Student: Which surface of the target does this antibody Fv cover?

Tutor: The target is UPF0102 protein GLUCOINTEAF2_0202038 from Komagataeibacter, and the Fv covers an arginine-rich loop and a neighbouring helical face. All structures and binding effects here come from computation rather than measurement.

Student: I have the sequences.

Target: MTQQDARPAQTGRQRRGRRAFSDGMAAERLAIADLQARGWRVLLHRARTRWGEVDIVALRAGCLMFAEIKARPSLLAAGEAIRPSQVARIMNAAQFLCAANPDWAYDSIRFDVGAVLPGNVVEWIPDAFRQY

Starting design: VH: EVQLQQSGAEIVRSGASVKLSCAASGFSLEDAFMHWVKQRPEQGLEWIGWIDPSQPVAAYAPKFQGKATMTADTSSNTAYLQLSRLTSEDTAVYFCNGESETDDGFLFNYWGQGTTLTVSS VL: DVLMTQTPLSLPVSLGDQASISCRSSQSVLSGDGNTYLEWYLQKPGQSPKLLIYKASNRFSGVPDRFSGSGSGTDFTLKISRVEAEDLGVYYCFQSMQLPFTFGGGTKLEIK

Co-folded model of the target and the binder:
Amino acid sequence: MTQQDARPAQTGRQRRGRRAFSDGMAAERLAIADLQARGWRVLLHRARTRWGEVDIVALRAGCLMFAEIKARPSLLAAGEAIRPSQVARIMNAAQFLCAANPDWAYDSIRFDVGAVLPGNVVEWIPDAFRQY
Amino acid sequence: EVQLQQSGAEIVRSGASVKLSCAASGFSLEDAFMHWVKQRPEQGLEWIGWIDPSQPVAAYAPKFQGKATMTADTSSNTAYLQLSRLTSEDTAVYFCNGESETDDGFLFNYWGQGTTLTVSS
Amino acid sequence: DVLMTQTPLSLPVSLGDQASISCRSSQSVLSGDGNTYLEWYLQKPGQSPKLLIYKASNRFSGVPDRFSGSGSGTDFTLKISRVEAEDLGVYYCFQSMQLPFTFGGGTKLEIK
């Protein structure tokens, strides 16, 4: 174990490589702008937890949303990229983030996928993680 | 060499506040989750809370909500624990811990030496 | 809160003995990600706690192979196959599955 082991976590959603990382940030910024245009208050971006990073946490009308952002050629491809271990990690991370932020006023929690499609179009799969 | 160096022993009057420090060397505080742990002889170890210095975001055990405030200064690579409205129940040794990423996930692998706090009447 | 119950509270031994320490959690500490968030620590007199075992059974780097952790769900055991003088101190189990994270009450390993 060395100091080299204490490096920043990467998002588990992005492929390896500098281009993939840069595309991920650009996609997340588009998703944030889209959420804000739809009346969401973005509470956190790239919220780090011991289970990994949550791309976006947002609140609207008592709904607290935890979102994973994916740049994909279609909405279907974005939905198919969800893995069961990622679901478990995001749910653990949400538990922590809610406990860390008791001032967040919400009535319900939702786990969404935001797809950033060709032409910088943002579409959403609401409640994308509820199979678990 | 990784080290968490905690501030020296404190004697503080009941009702006052105190701020304890935990200075990291050999790693960046931004790459770890920092924890604080309280130890009274008769009660063993109690987890106070967790802070992510890179945000920052913190979570507290319910009994320390309102009693403890964790902060971090990434420019000085130092984590802090502030305890308010001190009573004799706060007399304890306080440890900081750095939970850092490894190939096996995050582990509680770095401990400070502890700071003894004595609350006097 | 997840209550962590350790037994025994005190474990007197002779050097070279096998020692066994039990930890029981009030709720499962197995995550849906497949990991069990159960750690064991040793605190020697006047020192900070030191990590021995993580994820119920994995020895931390530098920990001798005479230490082993086992168990699942809610019942966990730390075994020391041949106690050495450096092993004396207080052992704590700890769960990091659910907030608030919680320690067991401790088991003091001491010479008869």

How do we number them?

Tutor: Sequentially along each chain, with H: for heavy, L: for light and no prefix for the target. The loop includes Arg48 to Trp51, and the helical face runs from Ala88 to Ala100.

Student: What do H:A32V and L:T36N do in the opening round?

Tutor: The pair scores below the starting design. H:Ala32 in CDR-H1 makes a backbone hydrogen bond to Arg48, while L:Thr36 in CDR-L1 has no lasting contact. Valine's branching might crowd that bond, but the variant's placement is too uncertain to tell.

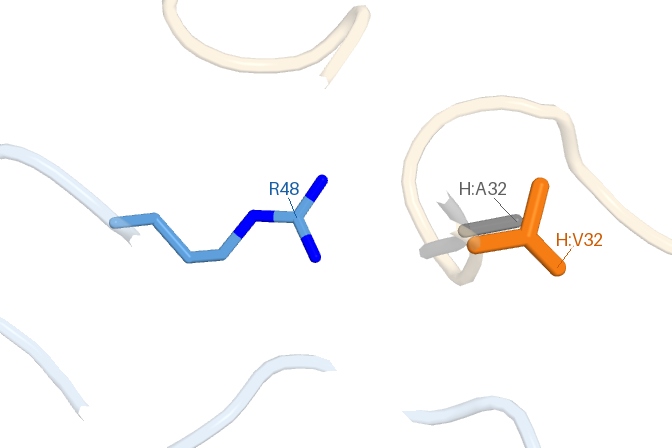
H:A32V near Arg48, overlaid on the earlier pose, with the old side chain gray, the new one orange and target residues blue. Only one of the repeated predictions is pictured each time, with dashes for its possible hydrogen bonds; the discussion ignores those that don't recur across predictions.

Student: And H:F106R with L:Q98K?

Tutor: They are predicted to destabilize the complex. H:Phe106 in CDR-H3 lies against Arg50, and L:Gln98 in CDR-L3 grazes Gln95. No reliable arrangement emerges, though added positive charge plausibly suits an arginine-rich surface poorly.

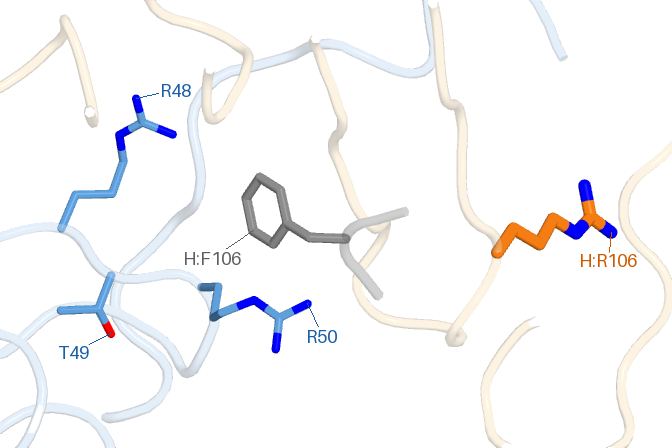
H:F106R near Arg48, Thr49 and Arg50, overlaid on the earlier pose.

Student: What about H:D31V and L:G32D?

Tutor: Expect reduced affinity. The original CDR1 residues only brush Arg48 and Ala88, respectively. The variant cannot be placed with confidence, so contacts don't explain the loss.

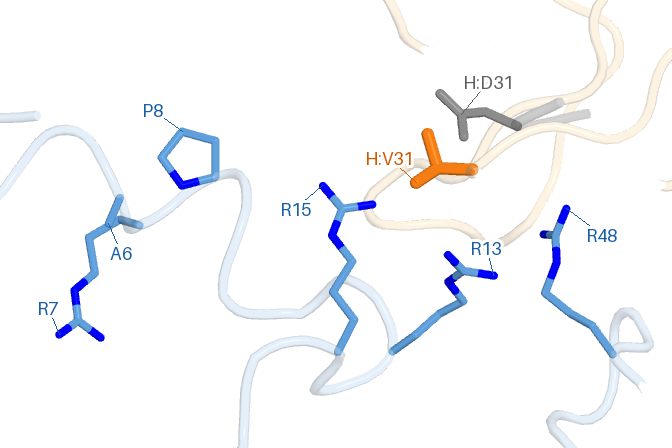
H:D31V with Ala6, Arg7, Pro8, Arg13, Arg15 and Arg48.

Student: Next, H:F33N with H:F106L?

Tutor: This also scores below the start. H:Phe33 in CDR-H1 rests on Arg48, Thr49 and Arg50, and H:Phe106 on Arg50. Aromatic faces suit arginine's flat, charged group, so losing both rings may matter, although the new binding mode is unresolved.

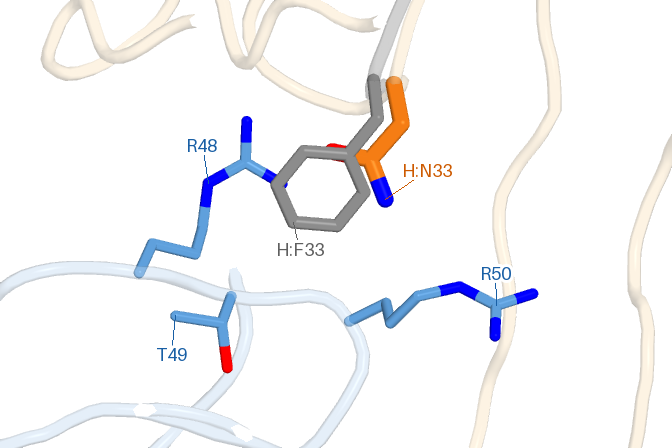
H:F33N near Arg48, Thr49 and Arg50, overlaid on the earlier pose.

Student: How does L:M97L fare?

Tutor: It is predicted to stabilize the complex and becomes the running best. Methionine at this CDR-L3 position lightly touches Trp51 and Asn92; leucine does likewise and also reaches Gln95. Its less flexible side chain may settle more easily, but the contacts differ little.

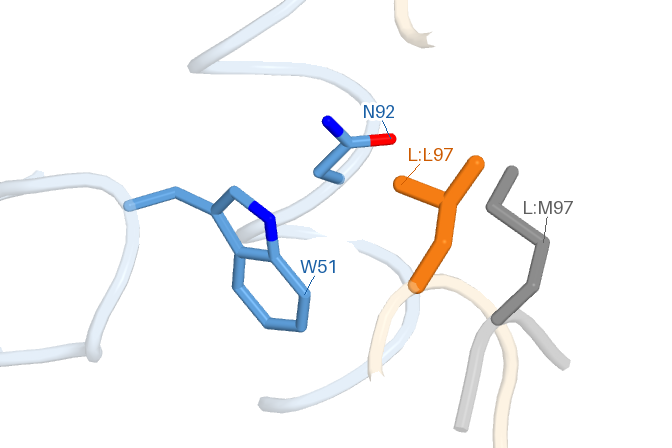
L:M97L beside Trp51 and Asn92.

Student: Then H:F106Y and L:G32F?

Tutor: Together they are expected to enhance affinity, and both carry forward. Tyrosine keeps a ring against Arg50. Where glycine skims Ser85 and Ala88, phenylalanine lays a hydrophobic surface on Ala88 and Met91. The binder shifts, adding contacts that include a hydrogen bond from L:Tyr37 to Trp51, while H:Ala59 leaves Phe96. Neither change can take sole credit.

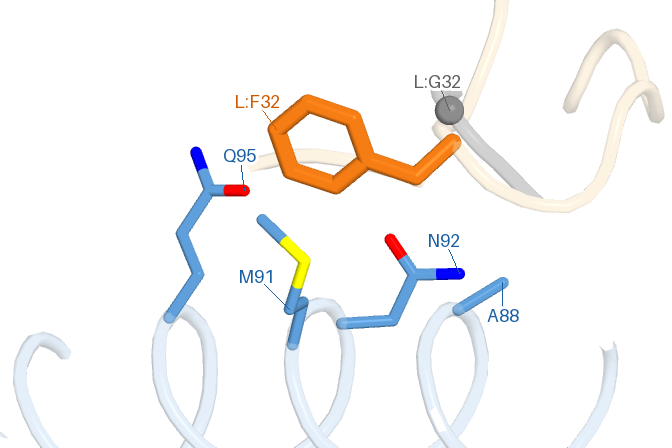
L:G32F with Ala88, Met91, Asn92 and Gln95, the old binder overlaid on the new pose.

Student: What does H:E30A do?

Tutor: It scores level with the running best and is not kept. This CDR-H1 residue bonds to Arg48 through its backbone, which alanine does too, so the acid appears dispensable.

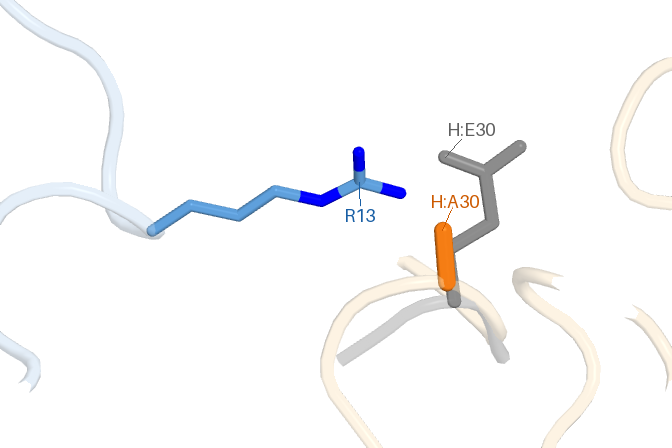
H:E30A near Arg13.

Student: And L:S96D?

Tutor: Predicted affinity is about unchanged, so serine stays. This CDR-L3 serine already hydrogen-bonds to Arg50. Aspartate retains the backbone bond and adds packing and a salt bridge, but H:Glu99 and L:Tyr37 lose their packing against that arginine. The gains and losses may cancel.

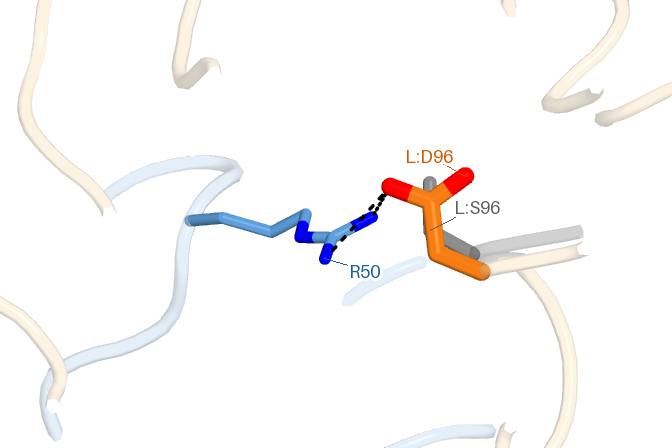
L:S96D beside Arg50.

Student: What happens with L:D33G?

Tutor: It is predicted to destabilize the complex severely. Aspartate in CDR-L1 hydrogen-bonds to Asn92, whereas glycine merely grazes Ala88. The binder moves, and H:Ala59 comes off Ala100. Losing a polar anchor while loosening the loop could explain this.

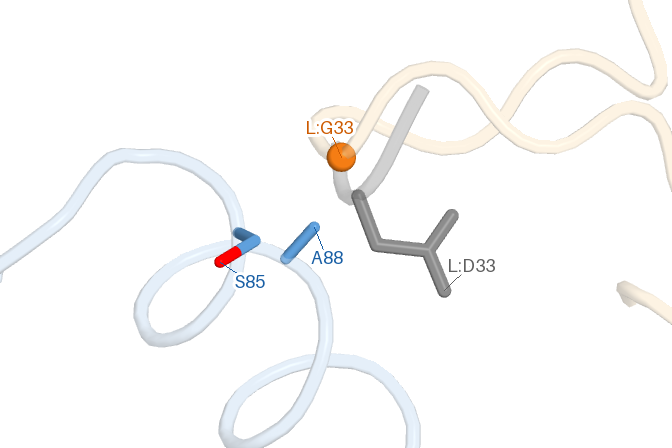
L:D33G with Ser85 and Ala88, the old binder overlaid on the new pose.

Student: How about H:V57L?

Tutor: That scores above the running best and replaces it. In the running best, this CDR-H2 valine has no persistent contact. The longer leucine just reaches the target's Leu97 and Asn101 as the binder repositions. Extra reach may help, though these contacts are faint.

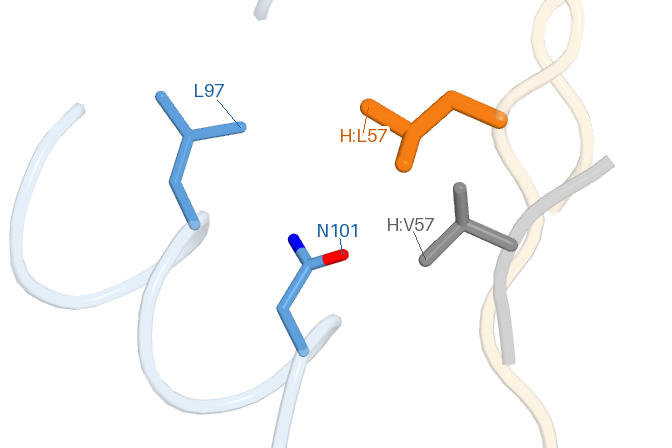
H:V57L near the target's Leu97 and Asn101.

Student: And H:S54V with H:F108M?

Tutor: Affinity is expected to rise, and both join the running best. In CDR-H2, serine's hydrogen bond to Arg48 gives way to valine packing, which arginine's long hydrocarbon stem can accommodate. In CDR-H3, methionine touches Arg50 more lightly than phenylalanine does. Elsewhere, H:Gln55 meets Leu44, L:Asp33 bonds to Trp51 and L:Phe101 meets Arg50, while H:Tyr106 loses a backbone bond to Arg50. The benefit belongs to the pair.

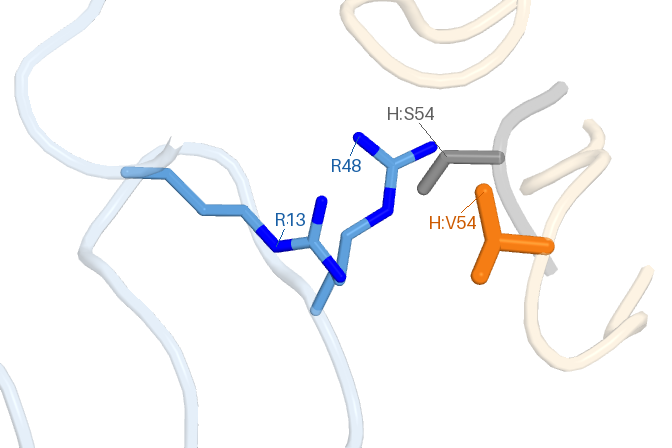
H:S54V with Arg13 and Arg48.

Student: What does L:N35Y bring?

Tutor: It scores about the same and is dropped. Neither side chain at this CDR-L1 position holds a contact with the target, so the ring seems to have nothing to engage.

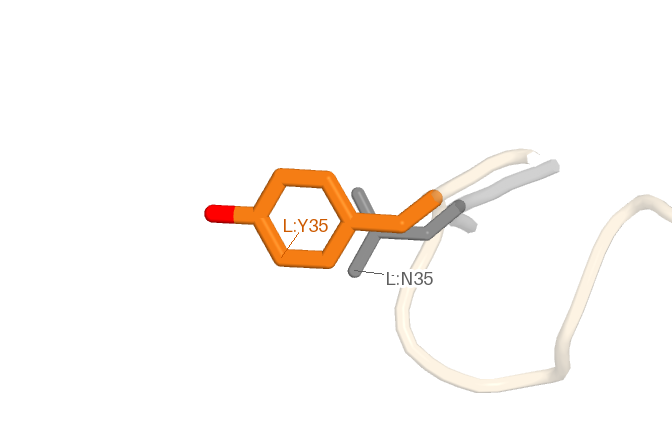
L:N35Y, with no target residue close enough to draw.

Student: What about H:E30A combined with H:F33L?

Tutor: They score far below the running best. Alanine keeps the backbone bond, and leucine still meets Arg48, Thr49 and Arg50. But the binder shifts: despite some new contacts, H:Val54 leaves Arg48, and both L:Asp33 and L:Leu97 lose their hold on Trp51. Since H:E30A alone is neutral in an earlier design, the missing ring is the likelier cause.

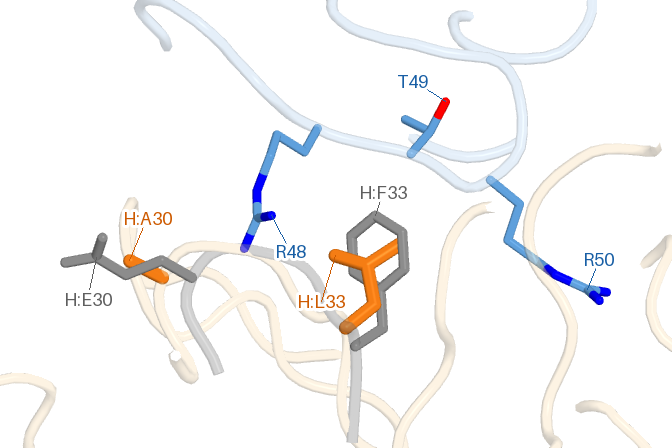
H:F33L and H:E30A with Arg48, Thr49 and Arg50.

Student: And H:L57S with L:L97F?

Tutor: The complex is predicted to be about as stable, so neither is kept. Serine gives up leucine's light contacts. Phenylalanine stays against Trp51 and adds packing and a backbone bond with Gln95. The binder moves, gaining hydrogen bonds to Asn92 but losing contacts with Leu44, Arg50 and Trp51. It looks like an even trade.

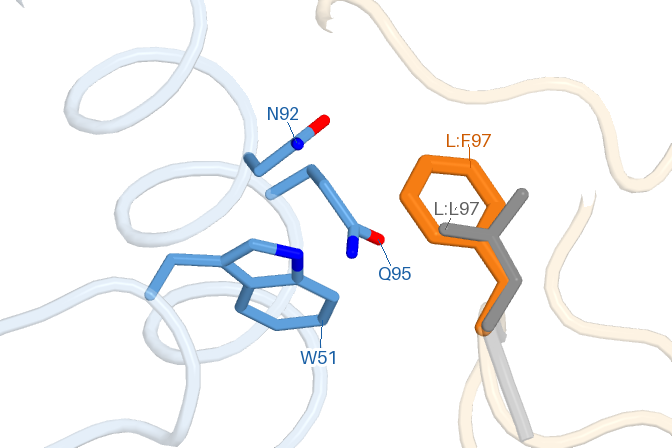
L:L97F with Trp51, Asn92 and Gln95.

Student: How do H:L57V and L:F60I fare?

Tutor: They are expected to reduce affinity and are discarded. Valine still brushes Asn101 but no longer reaches the target's Leu97. In CDR-L2, isoleucine skims Ala6 where phenylalanine skims Gln4. The loss fits the earlier preference for leucine over valine, though either change could contribute.

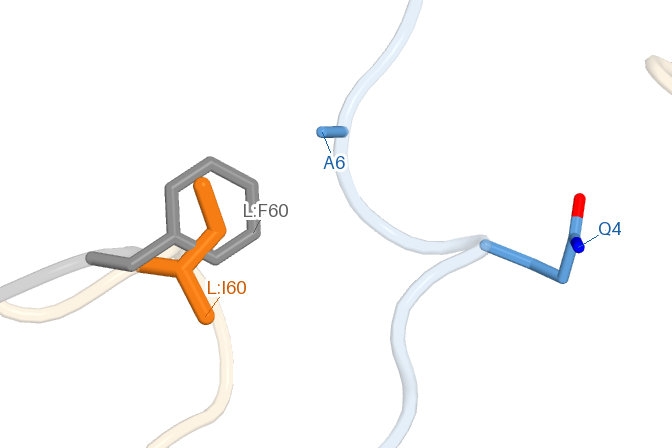
L:F60I near Gln4 and Ala6.

Student: Which design comes out best overall?

Tutor: The one carrying H:S54V, H:V57L, H:F106Y, H:F108M, L:G32F and L:M97L. It scores far above the start, with a confidently predicted interface.

Its sequence: VH: EVQLQQSGAEIVRSGASVKLSCAASGFSLEDAFMHWVKQRPEQGLEWIGWIDPVQPLAAYAPKFQGKATMTADTSSNTAYLQLSRLTSEDTAVYFCNGESETDDGYLMNYWGQGTTLTVSS VL: DVLMTQTPLSLPVSLGDQASISCRSSQSVLSFDGNTYLEWYLQKPGQSPKLLIYKASNRFSGVPDRFSGSGSGTDFTLKISRVEAEDLGVYYCFQSLQLPFTFGGGTKLEIK

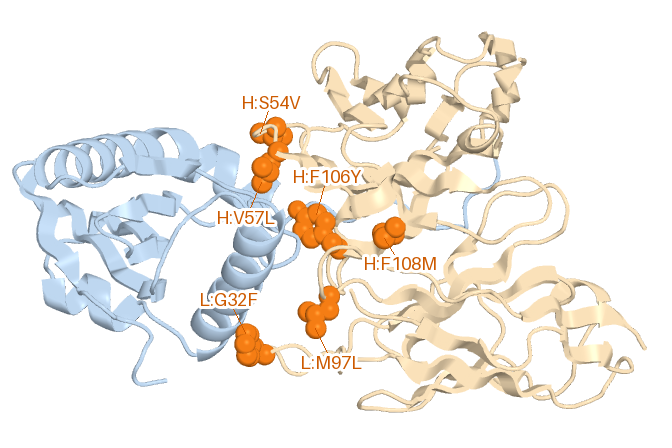
The whole final complex, with the target pale blue, the binder pale orange and side chains that differ from the start as orange spheres.

Student: So what does this target want from a binder?

Tutor: The predictions favor aromatic rings at H:33 and H:106 against the arginine loop, with H:Asp52 and H:Glu99 forming salt bridges to Arg48 and Arg50. Around Trp51, they favor hydrogen bonding from L:Asp33 and L:Tyr37, and leucine at L:97. The helical face takes hydrophobic side chains: L:Phe32 on Met91, H:Trp50 and L:Leu99 on Phe96, and H:Leu57 at the edge.

They argue against stripping the side chain from L:33 and, less directly, against removing those rings or adding positive charge near the arginines. An extra acid at Arg50, or bulk where nothing is in reach, brings no predicted gain.